Reshaping a nanobody against a BrnT family toxin

The target is a BrnT family toxin from Pseudomonadota bacteria, and its sequence, which may represent one domain of the protein, is: MPKIDYGHTTFEWDDAKNASNKLKHKVSFEAALTVFFDQNHLTQTDFVKDAEQRWRTIGMAENTLILFIGHLVYDDDGTEVIRIITARKATAHERKEYYGNH

The binding site spans several strands, a helix and nearby loops, mixing aromatic and aliphatic side chains with polar groups. The starting nanobody is: QVQLVETGGGLVQAGGSLRLSCVASGGTSSILIVGWFRQAPGKERDFVAGILWPIPITYYQDSVKGRFTISRDNAKNTVYLQMNSLKPEDTAVYYCKANVGRYILSGDWEDVWGRGTLVTVSS

The predicted pose of the binder on its target:
Amino acid sequence: MPKIDYGHTTFEWDDAKNASNKLKHKVSFEAALTVFFDQNHLTQTDFVKDAEQRWRTIGMAENTLILFIGHLVYDDDGTEVIRIITARKATAHERKEYYGNH
Amino acid sequence: QVQLVETGGGLVQAGGSLRLSCVASGGTSSILIVGWFRQAPGKERDFVAGILWPIPITYYQDSVKGRFTISRDNAKNTVYLQMNSLKPEDTAVYYCKANVGRYILSGDWEDVWGRGTLVTVSS
């Protein structure tokens, strides 16, 4: 499982899930993680599955597309761990959420 | 607290080059992003280039792509802006900015600004 350490945060994902996500949505998790460095990212709880809280983050990626990312967040001994589950282009409604708090 | 100091500004003729430096000190393990912004007289401060701190992913305003290069030296806690093919419209005070935070998702990020360094490009 790839891990990318970044100060007090670690990004991780399943390689098979990254590959299937790229085929289905044309977005790699490597590209998607740049959303988390958008100062204007919108991050919210999404739903619970298998006793795990799923989160959604909407933000602008390096390639200027607005993406939706489904992910987990947990703490590992003072480290914020972000596990990417799915990534795709944001819908029109999600883009409105991103821009609409002005 | 994180502090930023810019150096490298000065007077240069059009077509010339300058390299700006932004030295970070204090709590640098909490830096998330470092960016360069510029403010020309009578204008608002505009984004120029940015770099993620430990991951070498870079961002550029369209008007500087191909001419400016942002880079970092982690051993010196320094971010550079190499400015080539300078034009009179690049004349501005250039500011280094750091986004600082312990947690990416759950914390308020703090903005830290340097004092700026003047770049003047003469025709």
């Amino acid at each position: 499982m790839p891990k990318i350490d970044y100060g007090h945060t670690t990004f991780e994902w399943d390689d098979a899930k990254n590959a299937s996500n790229k085929l289905k949505h044309k977005v790699s998790f490597e590209a998607a993680l740049t959303v988390f460095f958008d100062q204007n990212h919108l991050t919210q709880t999404d739903f619970v599955k298998d006793a795990e809280q799923r989160w959604r983050t909407i933000g602008m990626a390096e390639n200027t597309l607005i993406l939706f990312i489904g992910h987990l967040v947990y703490d590992d001994d003072g480290t914020e761990v972000i596990r990417i589950i799915t990534a795709r282009k944001a819908t029109a409604h999600e883009r409105k959420e991103y821009y609409g708090n002005h | 607290q994180v502090q930023l100091v810019e150096t490298g500004g000065g007077l240069v003729q059009a077509g010339g080059s300058l390299r700006l430096s932004c030295v970070a000190s204090g709590g640098t393990s909490s830096i998330l992003i470092v960016g360069w912004f510029r403010q020309a007289p009578g204008k608002e401060r505009d984004f120029v280039a940015g770099i993620l701190w430990p991951i070498p992913i870079t961002y550029y305003q369209d008007s500087v792509k191909g001419r400016f290069t942002i880079s970092r030296d982690n051993a010196k806690n320094t971010v550079y802006l190499q400015m080539n093919s300078l034009k009179p419209e690049d004349t501005a005070v250039y500011y280094c900015k750091a986004n600082v935070g312990r947690y990416i998702l759950s914390g308020d990020w703090e903005d830290v600004w340097g004092r700026g360094t003047l770049v003047t490009v003469s025709s």

All structures and outcomes here come from computation, and none from experiment. Residues are numbered sequentially along each chain, not by an antibody scheme.

In the starting model, the binder's CDR3 loop sets Ile104 and Leu105 against a largely hydrophobic surface around target Phe36, and both make backbone hydrogen bonds to target Glu80. CDR1 and CDR2 meet target Tyr6, Thr34, Phe37 and Glu62. This design begins as the current lead. Each mutant is made from the current lead and replaces it only by coming out ahead in the prediction.

The first mutant combines Ser30 to Asn, Ile31 to Phe and Leu105 to Gln, and predicted affinity falls. Ser30 and Ile31 only graze the target, whereas Leu105 rests against target Phe36, Thr43, Val73, Glu80 and Ile82. A polar amide may suit that patch poorly, but the mutant cannot be placed reliably and no mutation is isolated.

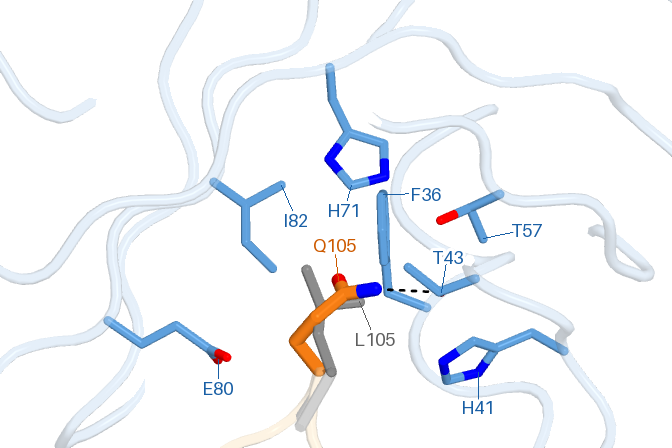
Binder Leu105 to Gln is shown with the old side chain gray, the new one orange, and target residues, including Phe36, Thr43 and Ile82, blue. The close-ups each come from a single predicted structure, whose polar contacts are dashed; only those that persist from model to model count as bonds in the text.

With Leu105 to Phe, predicted affinity rises. The ring keeps most of leucine's contacts and adds target Trp55 and His71, while binder Ser106 gains hydrogen bonds to target Glu80. A larger nonpolar side chain seems to fill the pocket more completely. This mutant becomes the current lead.

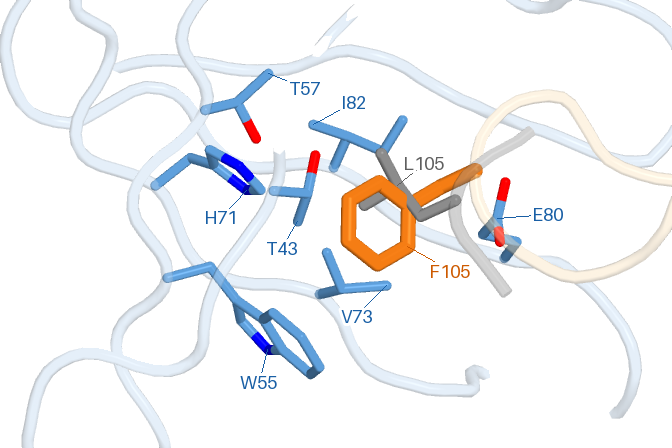
Binder Leu105 to Phe is shown among target Trp55, His71, Val73 and Ile82.

Phe105 to Tyr is predicted to be severely damaging. Only a hydroxyl is added, yet no dependable complex emerges. The pocket around target Phe36, Trp55 and Ile82 may lack room for that group, or a partner to repay the cost of removing it from water.

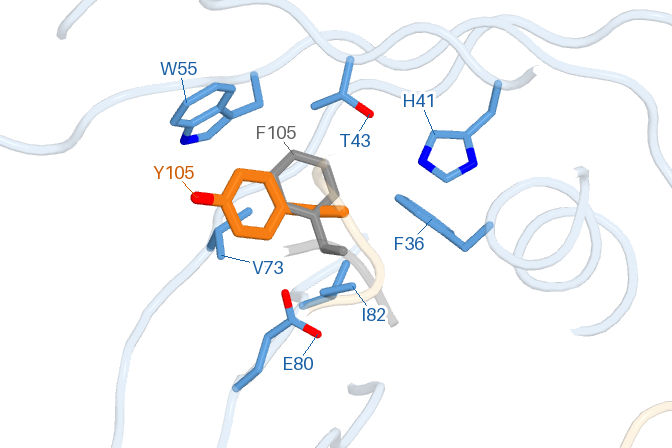
Binder Phe105 to Tyr is shown with target Phe36, Trp55 and Ile82.

Ile33 to Phe, in CDR1, comes out behind in the prediction. Isoleucine leans on target Phe37, whereas phenylalanine holds no consistent contact with the target. The ring is probably the wrong shape for this spot, however hydrophobic it is.

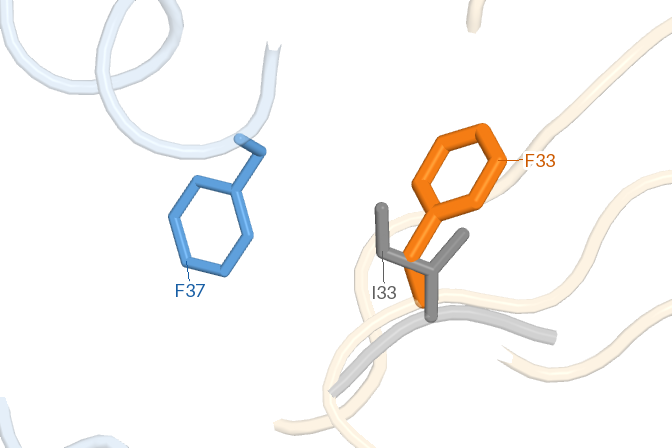
Binder Ile33 to Phe is shown beside target Phe37.

When Tyr103 changes to Leu, predicted affinity falls sharply. This CDR3 tyrosine lies against target His8 and Glu80 and hydrogen bonds to the backbone of target Gly78. Leucine offers neither a flat ring nor a hydroxyl, which may explain why the binder's placement becomes uncertain.

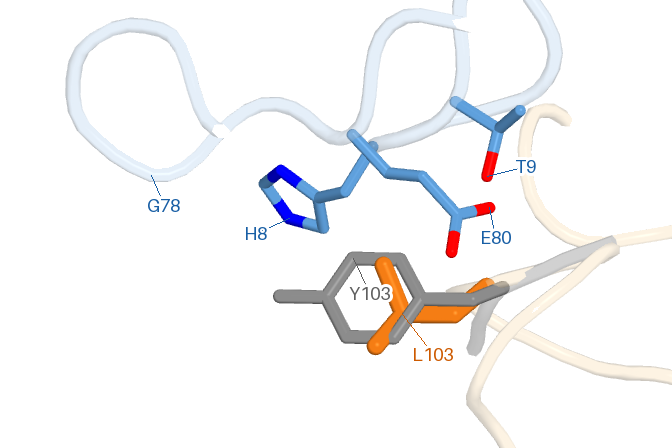
Binder Tyr103 to Leu is shown with target His8, Gly78 and Glu80.

The next mutant carries Trp53 to Thr, Ile55 to Thr and Asn99 to Leu, and its predicted affinity is much lower. In the current lead, Trp53 makes a backbone hydrogen bond to target Tyr6, Ile55 covers target Ile4 and Tyr6, and Asn99 brushes target Gln39. Two small polar residues may undermine the CDR2 contact, though without a reliable model the cause stays open.

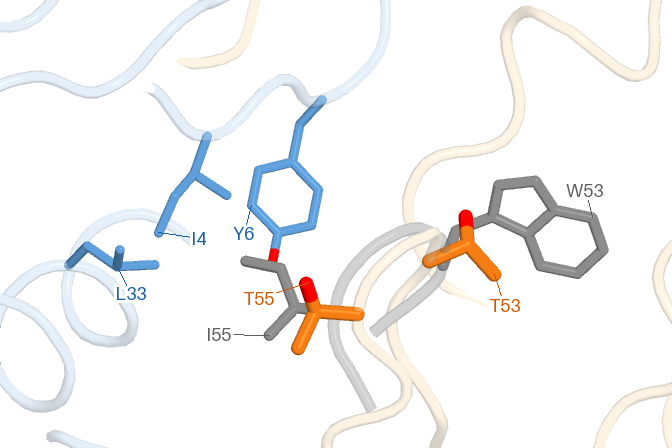
Binder Trp53 to Thr and Ile55 to Thr are shown near target Ile4, Tyr6 and Leu33.

Asn99 to Thr is predicted to be harmless. Both small polar side chains only skim target Gln39 from CDR3, so little changes, and the current lead keeps asparagine.

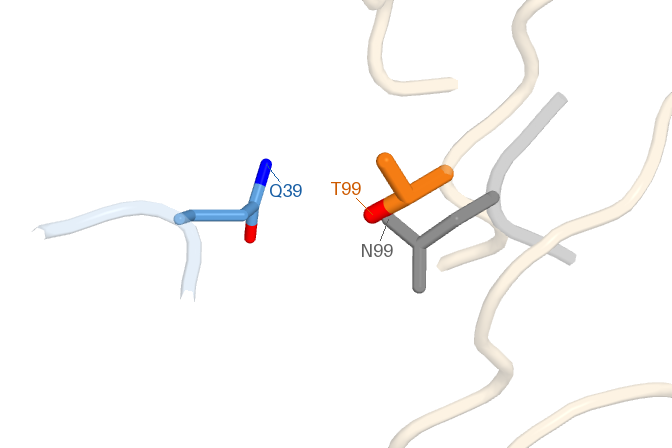
Binder Asn99 to Thr is shown beside target Gln39.

Arg102 to Ala leaves predicted affinity about level. Arginine lies against target His8, which alanine hardly reaches. Binder Ile104 also loses contact with target Tyr6, but binder Ile31, Pro54 and Ile55 gain contacts that may compensate. The mutation is not kept.

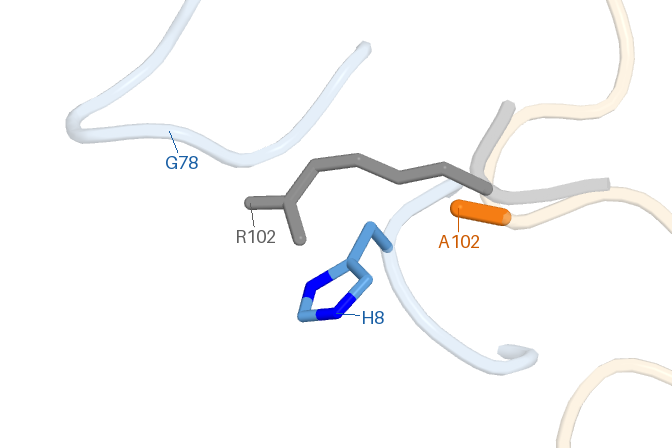
Binder Arg102 to Ala is shown with target His8 and Gly78.

Leu32 to Ser comes out far behind in the prediction. The mutant has no trustworthy bound arrangement, which leucine's light touch on target Tyr6 and Phe37 does not explain. Perhaps this side chain supports the shape of CDR1.

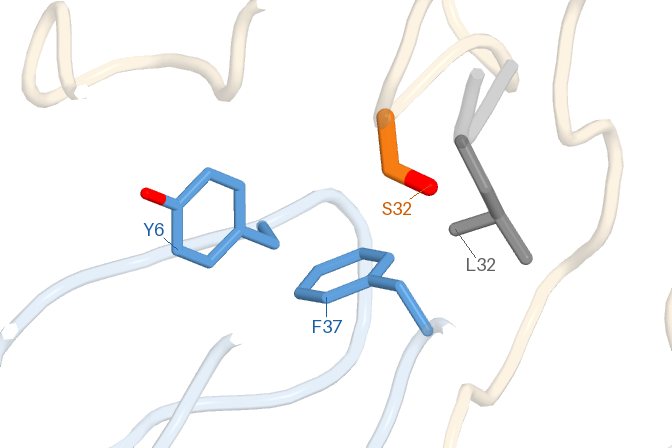
Binder Leu32 to Ser is shown with target Tyr6 and Phe37.

Tyr59 to Phe, in CDR2, is predicted to be tolerated. Either ring rests on target Glu62, so the hydroxyl appears dispensable. Binder Pro54 picks up contact with target Phe37 without a clear benefit, and the current lead stands.

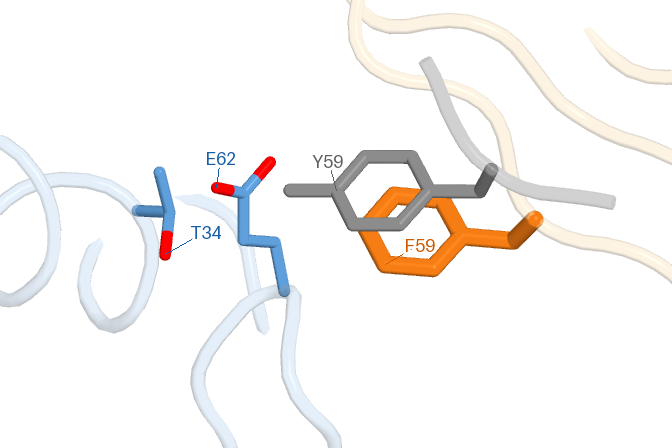
Binder Tyr59 to Phe is shown near target Thr34 and Glu62.

With Ser29 to Pro, Ile104 to Leu and Ser106 to Gly together, predicted affinity falls steeply. Ser29 is peripheral, but Ile104 nestles among target Tyr6, Thr9, Phe11, Phe36 and Phe37, and Ser106 hydrogen bonds to target Glu80. No convincing complex remains. Altered branching at 104, a looser backbone at 106 or a stiffer CDR1 could each contribute.

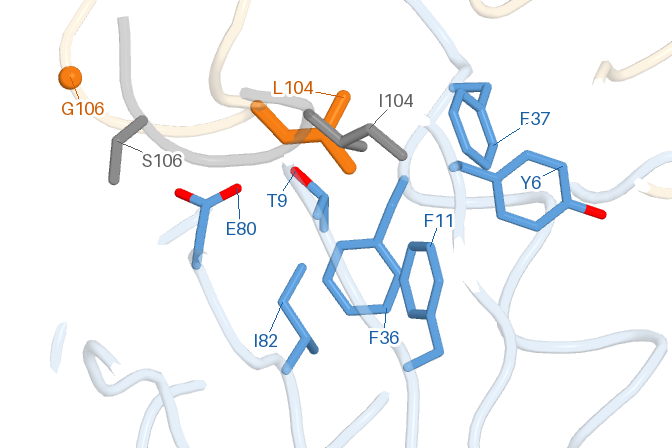
Binder Ile104 to Leu and Ser106 to Gly are shown with target Tyr6, Phe11, Phe36, Phe37 and Glu80.

Combining Ile55 to Gln, Tyr59 to Gly and Trp109 to Val is predicted to be very harmful. The original residues contact target Ile4 and Tyr6, Glu62, and Phe37 and Gln39, respectively. Removing so much nonpolar surface at once plausibly explains why the binder finds no settled position.

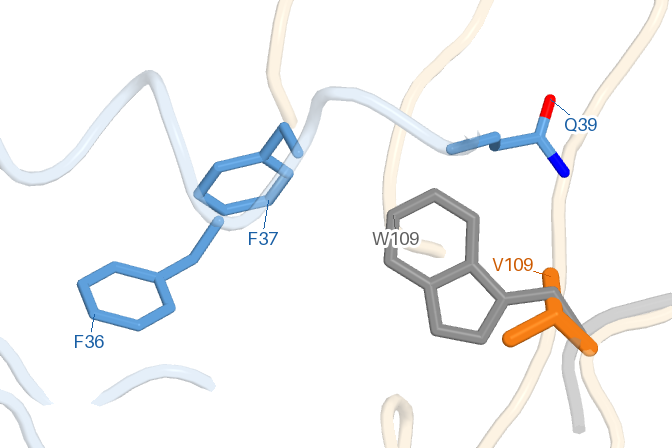
Binder Trp109 to Val, overlaid on the earlier design's pose, is shown with target Phe36, Phe37 and Gln39.

For Phe105 to Pro, predicted affinity is far lower. Phenylalanine fills its pocket while its backbone hydrogen bonds to target Glu80. Proline is short and lacks a backbone amide hydrogen, so it could sacrifice both interactions, although its model is too uncertain to confirm this.

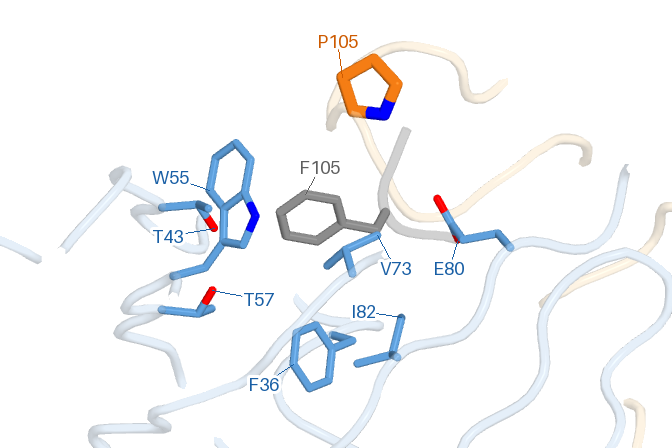
Binder Phe105 to Pro, overlaid on the earlier design's pose, is shown with target Phe36, Trp55 and Glu80.

Tyr59 to Met makes little difference to predicted affinity. Methionine gives up the contact with target Glu62, while binder Pro54 again gains one with target Phe37. The ring at 59 seems to contribute little, though the current lead retains tyrosine.

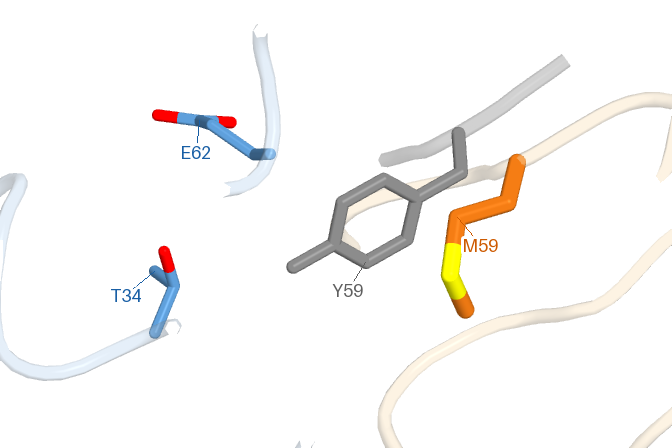
Binder Tyr59 to Met is shown near target Thr34 and Glu62.

Predicted affinity falls a long way with Trp109 to Tyr. The CDR3 tryptophan spans target Phe37 and Gln39, and the mutant cannot be positioned with confidence. A smaller aromatic group with a polar tip apparently cannot stand in for the broad indole.

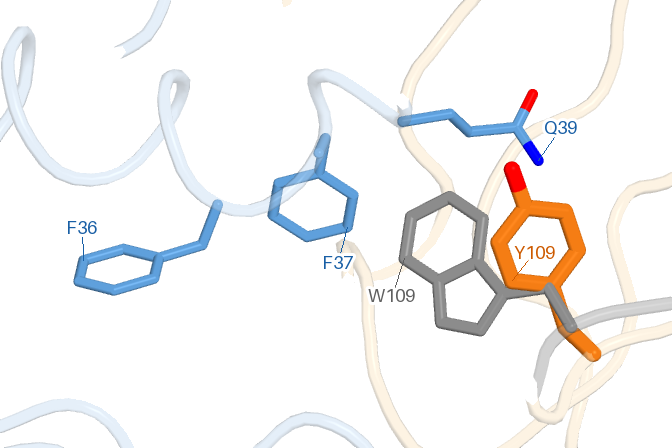
Binder Trp109 to Tyr, overlaid on the earlier design's pose, is shown with target Phe37 and Gln39.

A mutant with Ile57 to Val, Asn99 to Thr and Ser106 to Tyr comes out ahead in the prediction. Val57 touches target Thr34 as well as Glu62, and Thr99 still only skims target Gln39. Tyr106 trades serine's side-chain hydrogen bond to target Glu80 for contact with target Val73, keeping the backbone bond. Binder Leu32 and Leu52 also settle against target Phe37 and Thr34, respectively. Broader packing may explain the gain. Thr99 alone was neutral, but the shares of the other two cannot be separated. All three pass into the current lead.

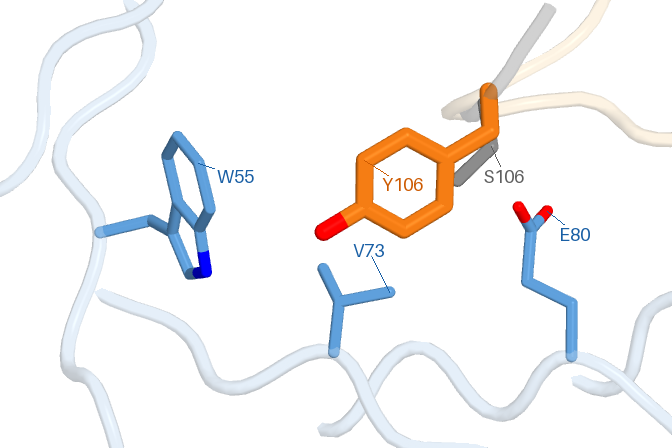
Binder Ser106 to Tyr is shown with target Trp55, Val73 and Glu80.

Leu32 to Pro is predicted to be highly damaging. Leucine now sits against target Tyr6 and Phe37, and with proline the complex is poorly defined. As with serine, losing the larger hydrophobic side chain may unsettle CDR1, and proline also restricts the backbone.

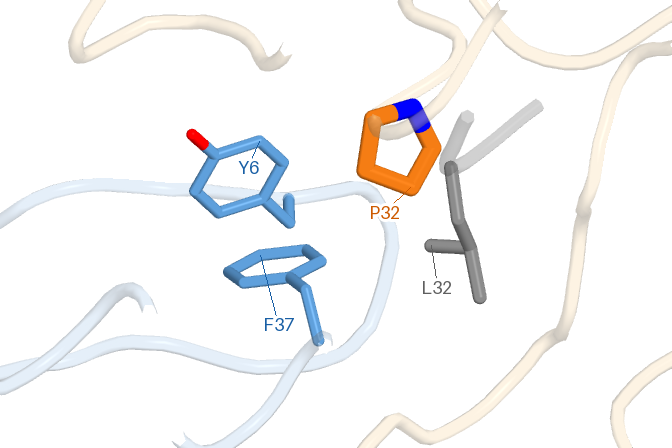
Binder Leu32 to Pro is shown with target Tyr6 and Phe37.

After Val57 to Pro, predicted affinity is lower. Proline still meets target Glu62 but loses valine's contact with target Thr34. That loss, or strain in the CDR2 backbone, could account for the decline.

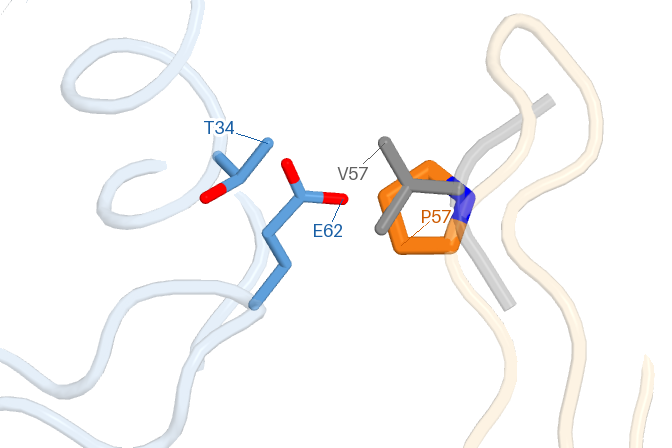
Binder Val57 to Pro is shown near target Thr34 and Glu62.

With Pro54 to Arg, predicted affinity rises sharply. Proline touches target Tyr6 and Phe37, whereas arginine lies along target Tyr6 and Gly7 and makes a backbone hydrogen bond to Tyr6. Binder Leu32 also gains a backbone bond to that tyrosine, and binder Thr99 now hydrogen bonds to target Gln39. In exchange, binder Leu32, Leu52 and Ile55 lose contact with target Phe37, Thr34 and Ile4, respectively. No salt bridge appears, so the benefit may owe more to freeing a backbone amide than to adding charge. This mutant becomes the current lead.

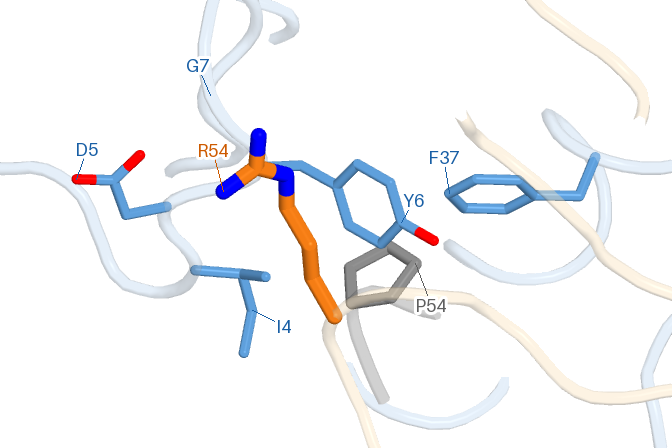
Binder Pro54 to Arg is shown with target Ile4, Asp5, Tyr6, Gly7 and Phe37.

That lead is the best design overall, with predicted affinity far higher than at the start. It carries Pro54 to Arg, Ile57 to Val, Asn99 to Thr, Leu105 to Phe and Ser106 to Tyr, and reads: QVQLVETGGGLVQAGGSLRLSCVASGGTSSILIVGWFRQAPGKERDFVAGILWRIPVTYYQDSVKGRFTISRDNAKNTVYLQMNSLKPEDTAVYYCKATVGRYIFYGDWEDVWGRGTLVTVSS

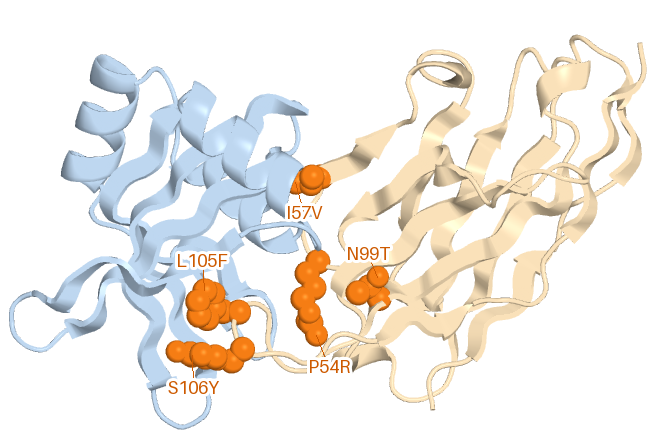
The whole final complex is shown with the target pale blue, the binder pale orange, and side chains that differ from the start as orange spheres.

For this target, the predictions favor a hydrophobic CDR3 held by backbone hydrogen bonds to target Thr9 and Glu80. Binder position 105 does best with phenylalanine, ahead of leucine and far ahead of tyrosine or proline. Around it, the favored binder keeps the ring and hydroxyl of Tyr103 and the broad indole of Trp109. Ile104 and Tyr106 add packing, though neither position was changed alone.

In the binder's other loops, the predictions favor aliphatic residues at 32, 33 and 57, and arginine over proline at 54, with the backbones of 32, 53 and 54 all bonded to target Tyr6. Binder positions 59, 99 and 102 allow some variation. The predictions argue against proline at 32, 57 or 105, a polar group at 32 or 105, a bulky ring at 33, and smaller side chains at 103 or 109.